Q: The target is a PTS EIIB type-3 domain-containing protein from Bacilli, with this sequence: MNPEEEKRILFICTAGITSGILVKNVQKAAEERGVVIHVYSAPAIIAEQILQNQEIDGLMIGPQSEYEVARLKDFLNVKGIPYKLIRKEDYETFDGEAVLTDILHFFE

The starting binder is a nanobody of 122 residues: EVQLQASGGGFVQPGGSLRLSCAASGSTSGIRYMGWFRQAPGKEREFVSAINLGDPSLSYYADSVKGRFTISRDNSKNTVYLQMNSLRAEDTATYYCAPLFSLDGPGEYDYWGQGTQVTVSS

In silico complex, binder last:
């Protein structure tokens, strides 16, 4: 990864507290690895408007928002934005390392 | 740091109205969206409504509240309101406000606080 290149990752989810903990753990894992990412979060219902108006390099989708994958996939594919549904186990255990690993795979 | 205070809850009979307020303070300049979630006992927290602070015509509602609830914001963009009309028993929940999207980053967006209780009962 280019050390001067910062990646913007959007997390979309339905609920707040659980995704906030996971996002914090992803940020902690990134800091511990020396990886620079900007992480944003938003409810799924506003995701398309955000993706249209902000530069987002990758999208992580909470397991409760799985329906949104079908709704967003054509838009994401046209824009060339990589995306992944977060594994339910990783979401429920707040596994920031596993989720960060998936994020980094976007840019291999 | 952003600090959010939700208020305006109460007891109301079915068909009644309440107006919730959410006051944001601190480092608010990067916040682009604010909105409301609610949680009833034994249920998962659910999305209620969202508003774009820069363009309040961009507002969003869960299907269960569309046509009955109206989200708005004041001219300062530091206070967001939820006007709740035609209230039903199923609207009984603790209502939480949150910044839903900010250019400043994510860590502040999952502060749900204590919320404000809305109880709709005969």
């Amino acid at each position: 990864m280019n050390p001067e290149e910062e990646k913007r990752i959007l997390f979309i989810c339905t609920a707040g507290i659980t995704s906030g903990i996971l996002v914090k753990n992803v940020q902690k894992a990134a800091e511990e690895r020396g990886v620079v990412i900007h992480v944003y979060s938003a409810p799924a219902i506003i995701a398309e408007q955000i993706l249209q108006n902000q530069e987002i390099d990758g999208l992580m989708i909470g397991p409760q928002s799985e329906y949104e994958v079908a709704r967003l996939k054509d838009f994401l594919n046209v824009k060339g934005i990589p995306y992944k549904l977060i594994r339910k186990e990783d979401y429920e255990t707040f596994d920031g390392e596993a989720v960060l690993t998936d994020i980094l795979h976007f840019f291999e | 740091e952003v600090q959010l205070q939700a208020s305006g809850g109460g007891f109301v009979q079915p068909g009644g109205s309440l107006r919730l307020s959410c006051a944001a303070s601190g480092s608010t300049s990067g916040i682009r969206y604010m909105g409301w979630f609610r949680q009833a006992p034994g249920k998962e927290r659910e999305f209620v409504s969202a508003i774009n602070l820069g363009d309040p015509s961009l507002s969003y509602y869960a299907d269960s509240v569309k046509g009955r609830f109206t989200i708005s914001r004041d001219n300062s963009k530091n206070t967001v309101y939820l006007q709740m009309n035609s209230l039903r028993a199923e609207d009984t929940a603790t209502y939480y406000c949150a910044p839903l999207f900010s250019l400043d980053g994510p860590g502040e967006y999952d502060y749900w606080g204590q919320g404000t209780q809305v109880t709709v009962s005969s």

Where do they meet?

A: The target's site takes in helix residues G20, V23, K24, Q27, I45, I46, Q49 and I50, strand residues L10 and V39 to P43, and loop residues A15 to T18 and Q54. Numbering runs sequentially along each chain, without an antibody scheme. Every structure and change in binding here is computed, not measured.

Q: The first step is Y33R. The binder's Y33, in CDR1, rests against the target's I46 and Q49 and hydrogen-bonds to Q49. Is the predicted effect on affinity positive, negative or null?

A: Strongly negative. The variant has no reliable modelled pose. A flexible, charged arginine is probably a poor replacement for a ring lying against nonpolar I46.

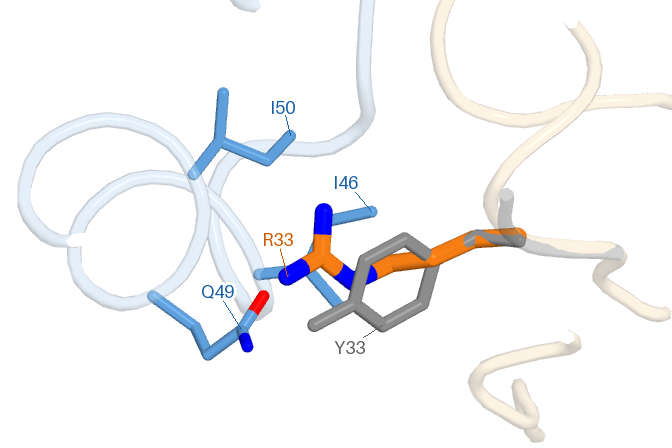
Y33R overlaid on the earlier pose near target I46, Q49 and I50, with the old side chain gray, the new one orange and target residues blue. Only one of the repeated predictions is pictured each time, with dashes for its possible hydrogen bonds; the text counts only contacts that most of the models share.

Q: Next is F101W/P106E, in CDR3. F101 touches the target's L10, Y40, A42, I50 and Q54, and P106 touches its V23, Q27 and V39. Does the pair loosen the predicted hold?

A: Yes, the predicted hold is reduced, and the pose is uncertain. Tryptophan may be too bulky, or glutamate may sit badly beside valines, but their effects cannot be separated.

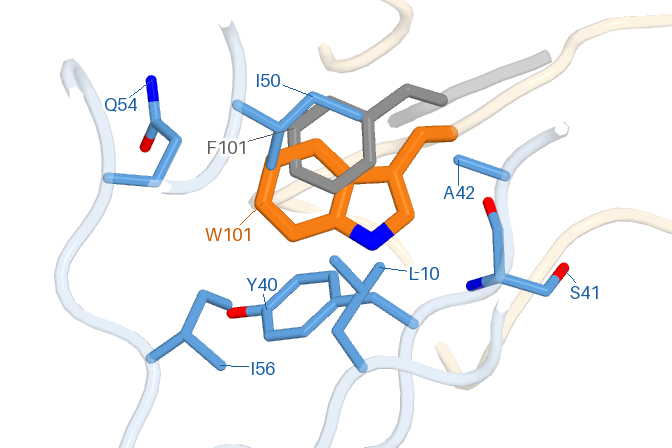
F101W overlaid on the earlier pose, among target L10, Y40, A42, I50 and Q54.

Q: Y33F/D110F changes the tyrosine on target I46 and Q49, along with CDR3's D110, which touches target G20 and hydrogen-bonds to its backbone. Does it improve or worsen modelled binding?

A: It improves modelled binding and becomes the best design so far. F33 still meets I46 and Q49 without the hydrogen bond, F110 lies against target V23, and the binder's P106 leaves Q27. Added nonpolar contact may help, though neither substitution can take the credit alone.

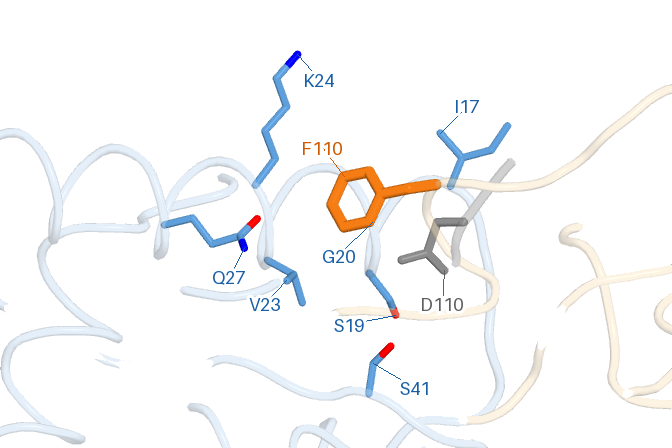
D110F with target G20, V23 and K24.

Q: In that design, F101 touches target Y40, I50 and Q54, and F110 touches V23. Is F101Y/F110D expected to give the target a stronger partner?

A: No, a much weaker one is predicted. Y101 keeps those contacts and adds target L10, while the restored aspartate finds no lasting contact. The cost could come from burying a hydroxyl, losing the ring on V23, or both.

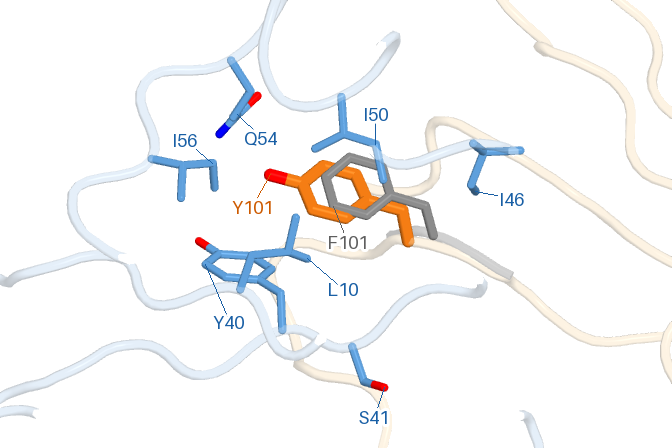
F101Y with target L10, Y40, I50 and Q54.

Q: F101V alone replaces the ring against target Y40, I50 and Q54. Is it an improvement or a regression?

A: A large regression in predicted binding, with no dependable pose. Valine is nonpolar too, but probably too short to span this patch.

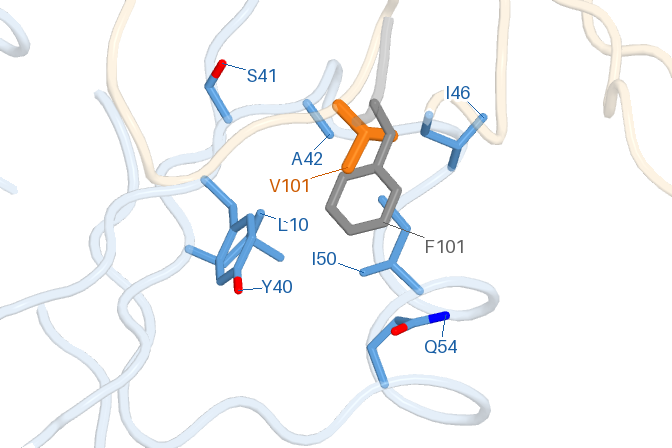
F101V overlaid on the earlier pose, near target Y40, I50 and Q54.

Q: F101L puts leucine in place of the same ring. What is the computed effect on affinity?

A: Strongly negative, and again the model settles on no arrangement. Leucine is closer to phenylalanine in size, which suggests that the flat aromatic shape matters as well as hydrophobicity.

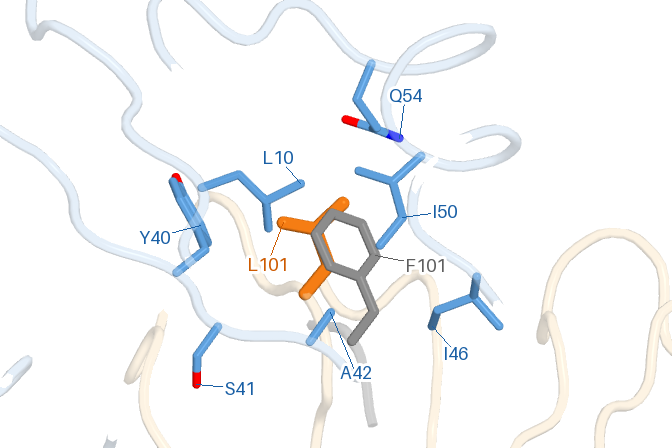
F101L with target L10, Y40, I50 and Q54.

Q: L100A shortens the neighbouring CDR3 residue, which touches target P43. Does it reduce the binder's hold?

A: No, the predicted hold becomes firmer, and L100A is carried forward. A100 still touches P43, and the binder's framework F37 now reaches it too. A smaller side chain may let the surfaces settle closer together.

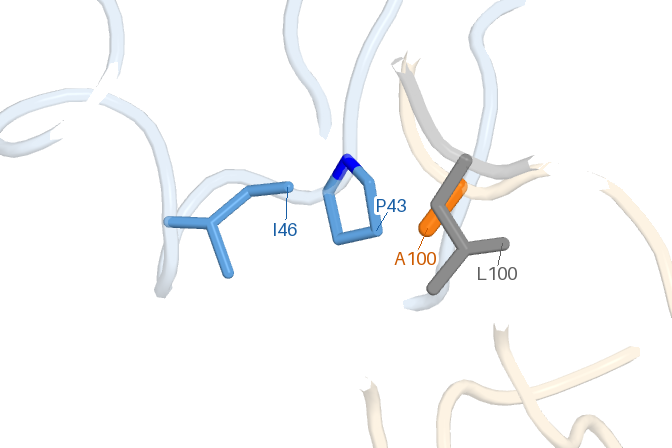
L100A with target P43 and I46.

Q: G107, in CDR3, only grazes target K24. Does G107T improve or worsen binding?

A: It improves predicted binding and joins the best design so far. T107 hydrogen-bonds to target S41 through both backbone and side chain. Elsewhere, the binder's R45 regains I17, F101 regains L10, and E108 bonds to the backbone of target T18. Threonine plausibly anchors the loop to the strand while making it less flexible.

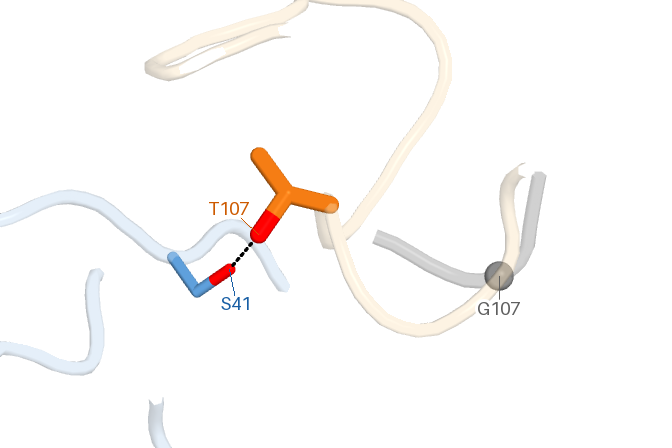
G107T beside target S41, with the old binder overlaid on the new pose.

Q: A100R replaces the alanine on target P43. Does that make a stronger partner?

A: No, a far weaker one in the prediction, without a trustworthy pose. Since alanine also beats leucine, space here seems limited, and arginine adds a charge beside a nonpolar ring.

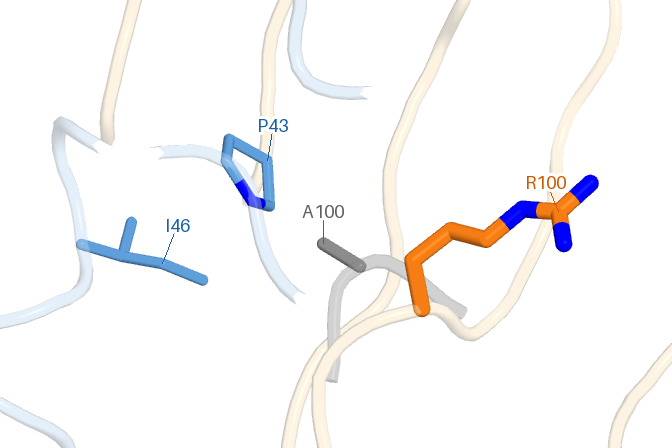
A100R overlaid on the earlier pose, near target P43 and I46.

Q: F101 now contacts target L10, Y40, A42, I50 and Q54, and T107 bonds to S41. Is F101S/T107S an improvement or a regression?

A: A severe predicted regression, with the pose unresolved. Serine at 107 retains a hydroxyl, so losing the ring is the likelier cause, in line with F101V and F101L, although this step does not isolate it.

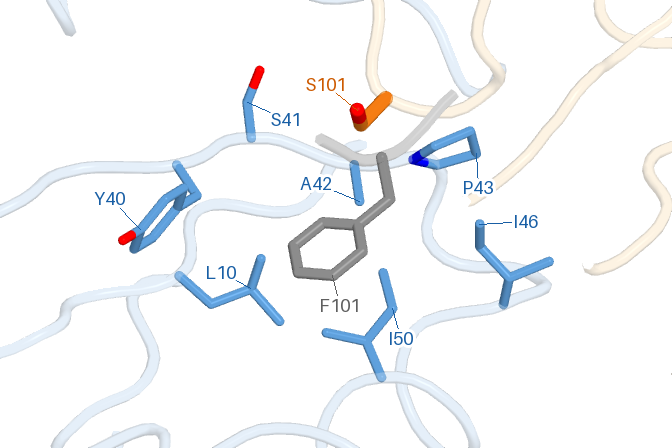
F101S with target L10, Y40, A42 and I50.

Q: CDR3's Y109 lies against target V23 and K24. Is the effect of Y109M positive, negative or null?

A: About null for predicted affinity, so Y109 stays. M109 makes no persistent contact, and the binder's P106 loses V39. The tyrosine's contacts apparently contribute little.

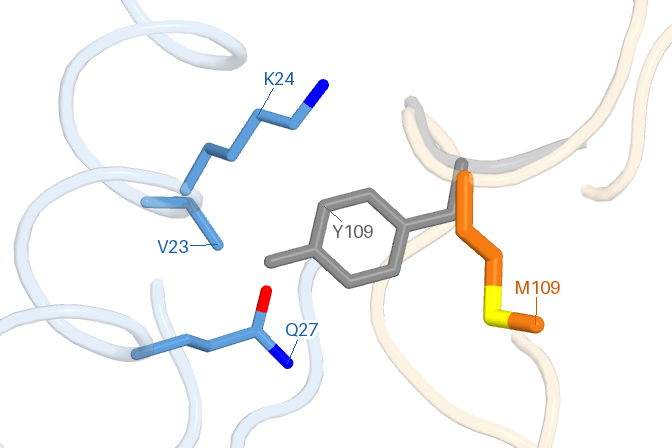
Y109M with target V23, K24 and Q27.

Q: F33 sits on target I46 and Q49, and P106 on V23 and V39. Does F33L/P106F loosen the hold?

A: Yes, the modelled hold is greatly reduced. L33 keeps only I46, while F106 touches G20 and V23 and forms a backbone hydrogen bond with V39. In the framework, Y60 gains target Q49, but F37 and R45 lose I17, and F47 loses its backbone bond to A15. The pair may shift the whole binder, sacrificing distant contacts for local ones.

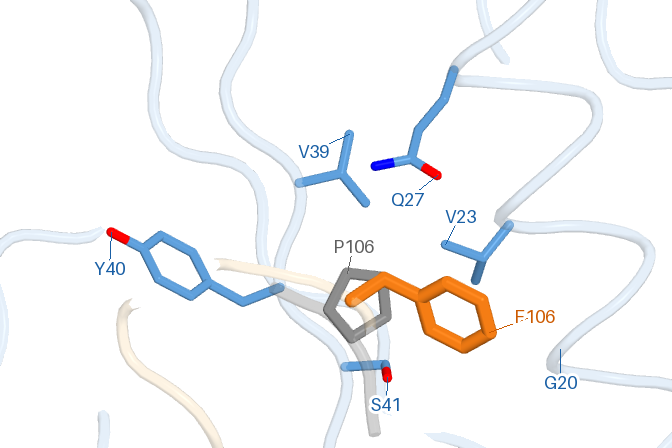
P106F with target G20, V23 and V39.

Q: Does P106I alone, replacing that proline on target V23 and V39, improve or worsen binding?

A: It worsens predicted binding. I106 keeps those contacts and adds Y40 and S41, but the binder's E108 no longer rests against T18, nor Y109 against V23. Proline's rigidity may shape the loop in a way that extra contacts cannot replace.

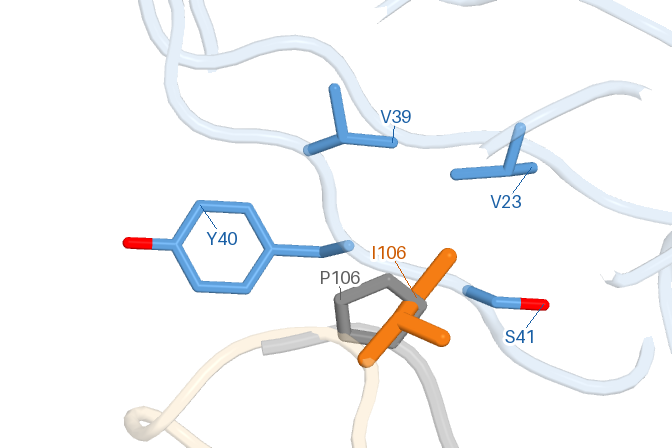
P106I with target V23, V39, Y40 and S41.

Q: F101Y/L103P changes the ring in the patch around target Y40 and I50, plus a CDR3 leucine that just brushes Y40 and Q54. Is this a stronger partner?

A: No, it is predicted to be much weaker. Y101 touches Y40, A42 and I50 and hydrogen-bonds to Q54, but loses L10, while P103 stays peripheral. Backbone-mediated bonds from binder F47, T107 and E108 to target A15, S41 and T18, respectively, disappear. Either the hydroxyl or proline's constraint could displace the loop.

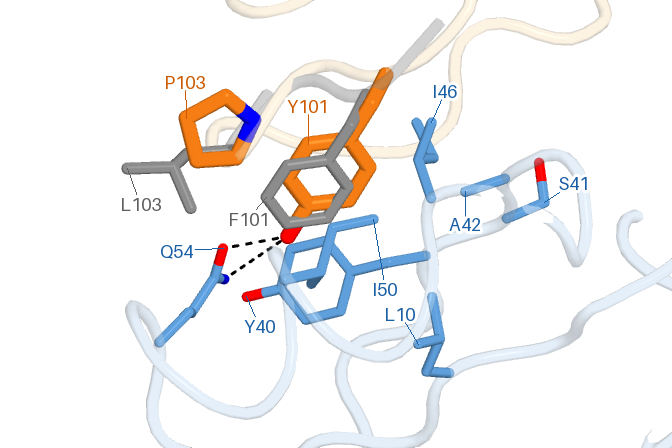
F101Y/L103P with target L10, Y40, I50 and Q54.

Q: And F101I, where the ring meets target L10, Y40, A42, I50 and Q54: improvement or regression?

A: A large regression in computed binding, with no convincing pose. Like valine and leucine, isoleucine seems unable to reproduce the ring's broad face.

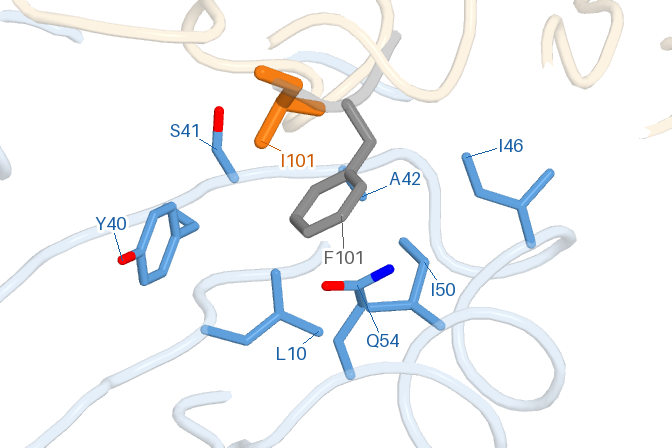
F101I overlaid on the earlier pose, among target L10, Y40, A42 and I50.

Q: R32, in CDR1, has only marginal contact with target Q54. What effect does R32Y have on affinity?

A: A strongly negative one is predicted. Y32 is just as marginal, yet binder F37 loses I17, F47 loses its bond to A15, and P106 loses V39. The local contacts do not explain these distant losses.

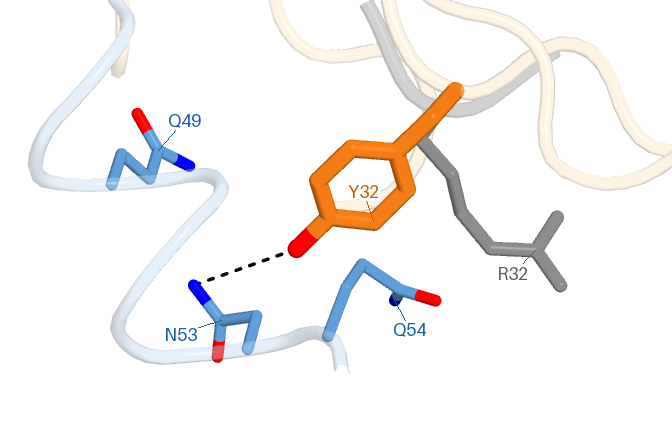
R32Y with target Q49, N53 and Q54.

Q: Y109A removes the ring lying on target V23 and K24. Does it reduce the hold?

A: No, the expected hold is essentially unaffected, and the best design so far is unchanged. A109 has no stable contact with the target. Together with Y109M, this suggests that the ring is dispensable.

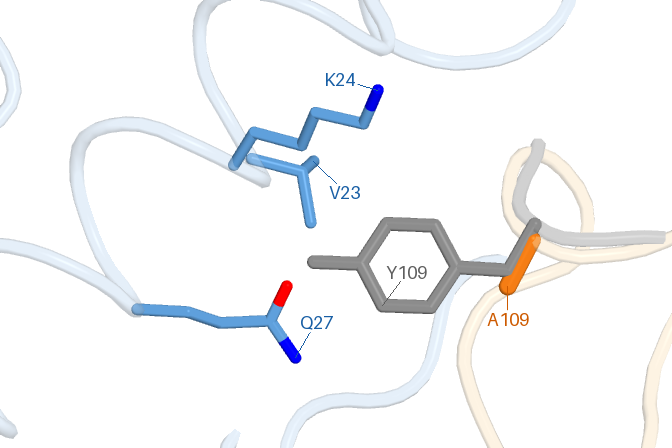
Y109A with target V23, K24 and Q27.

Q: CDR2's N52 skims target Q49, and L103 skims Y40 and Q54. Does N52D/L103P improve or worsen binding?

A: It greatly worsens predicted binding. Both new residues stay at the fringe, but binder R45 loses I17, F101 loses L10, and F47 loses its bond to A15. Both variants containing L103P fare badly, so proline may distort CDR3, but it never appears alone and the new charge could also matter.

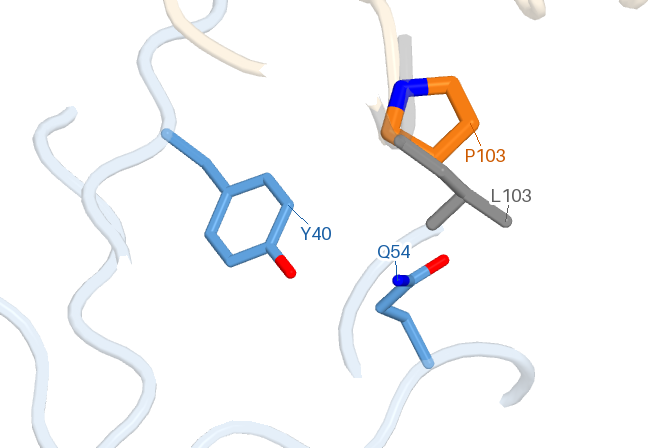
L103P with target Y40 and Q54.

Q: Which design is best overall?

A: The one carrying Y33F/L100A/G107T/D110F, which has a confidently modelled interface and is predicted to bind far better than the start: EVQLQASGGGFVQPGGSLRLSCAASGSTSGIRFMGWFRQAPGKEREFVSAINLGDPSLSYYADSVKGRFTISRDNSKNTVYLQMNSLRAEDTATYYCAPAFSLDGPTEYFYWGQGTQVTVSS

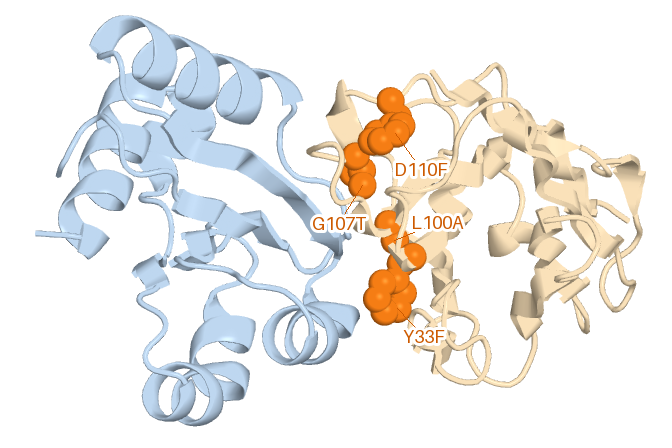
The whole final complex, with the target pale blue, the binder pale orange and side chains that differ from the start as orange spheres.

Q: What does this target want from a binder?

A: The predictions favor phenylalanine at binder position 101, against the target's L10, Y40, A42, I50 and Q54. Around it, they favor a small residue at 100 over P43, proline at 106 against V23 and V39, and threonine at 107 bonding to S41. An aromatic ring at 33 appears to suit I46 and Q49. F110 comes with F33 but has no clear contact in the final model, so its own value is uncertain.

The binder's E108 adds hydrogen bonds to target T18 and S41, while framework residues F37, R45, F47, Y60 and W112 cover the regions around target I17 and I45, though none of these is varied. Position 109 tolerates methionine or alanine.

The predictions disfavor aliphatic replacements at 101, arginine at 33 or 100, isoleucine at 106 and tyrosine at 32. Other replacements at 101 and proline at 103 are suspect, on the evidence of paired substitutions only. Overall, they favor keeping CDR3 and the framework seated together over adding contacts at a single residue.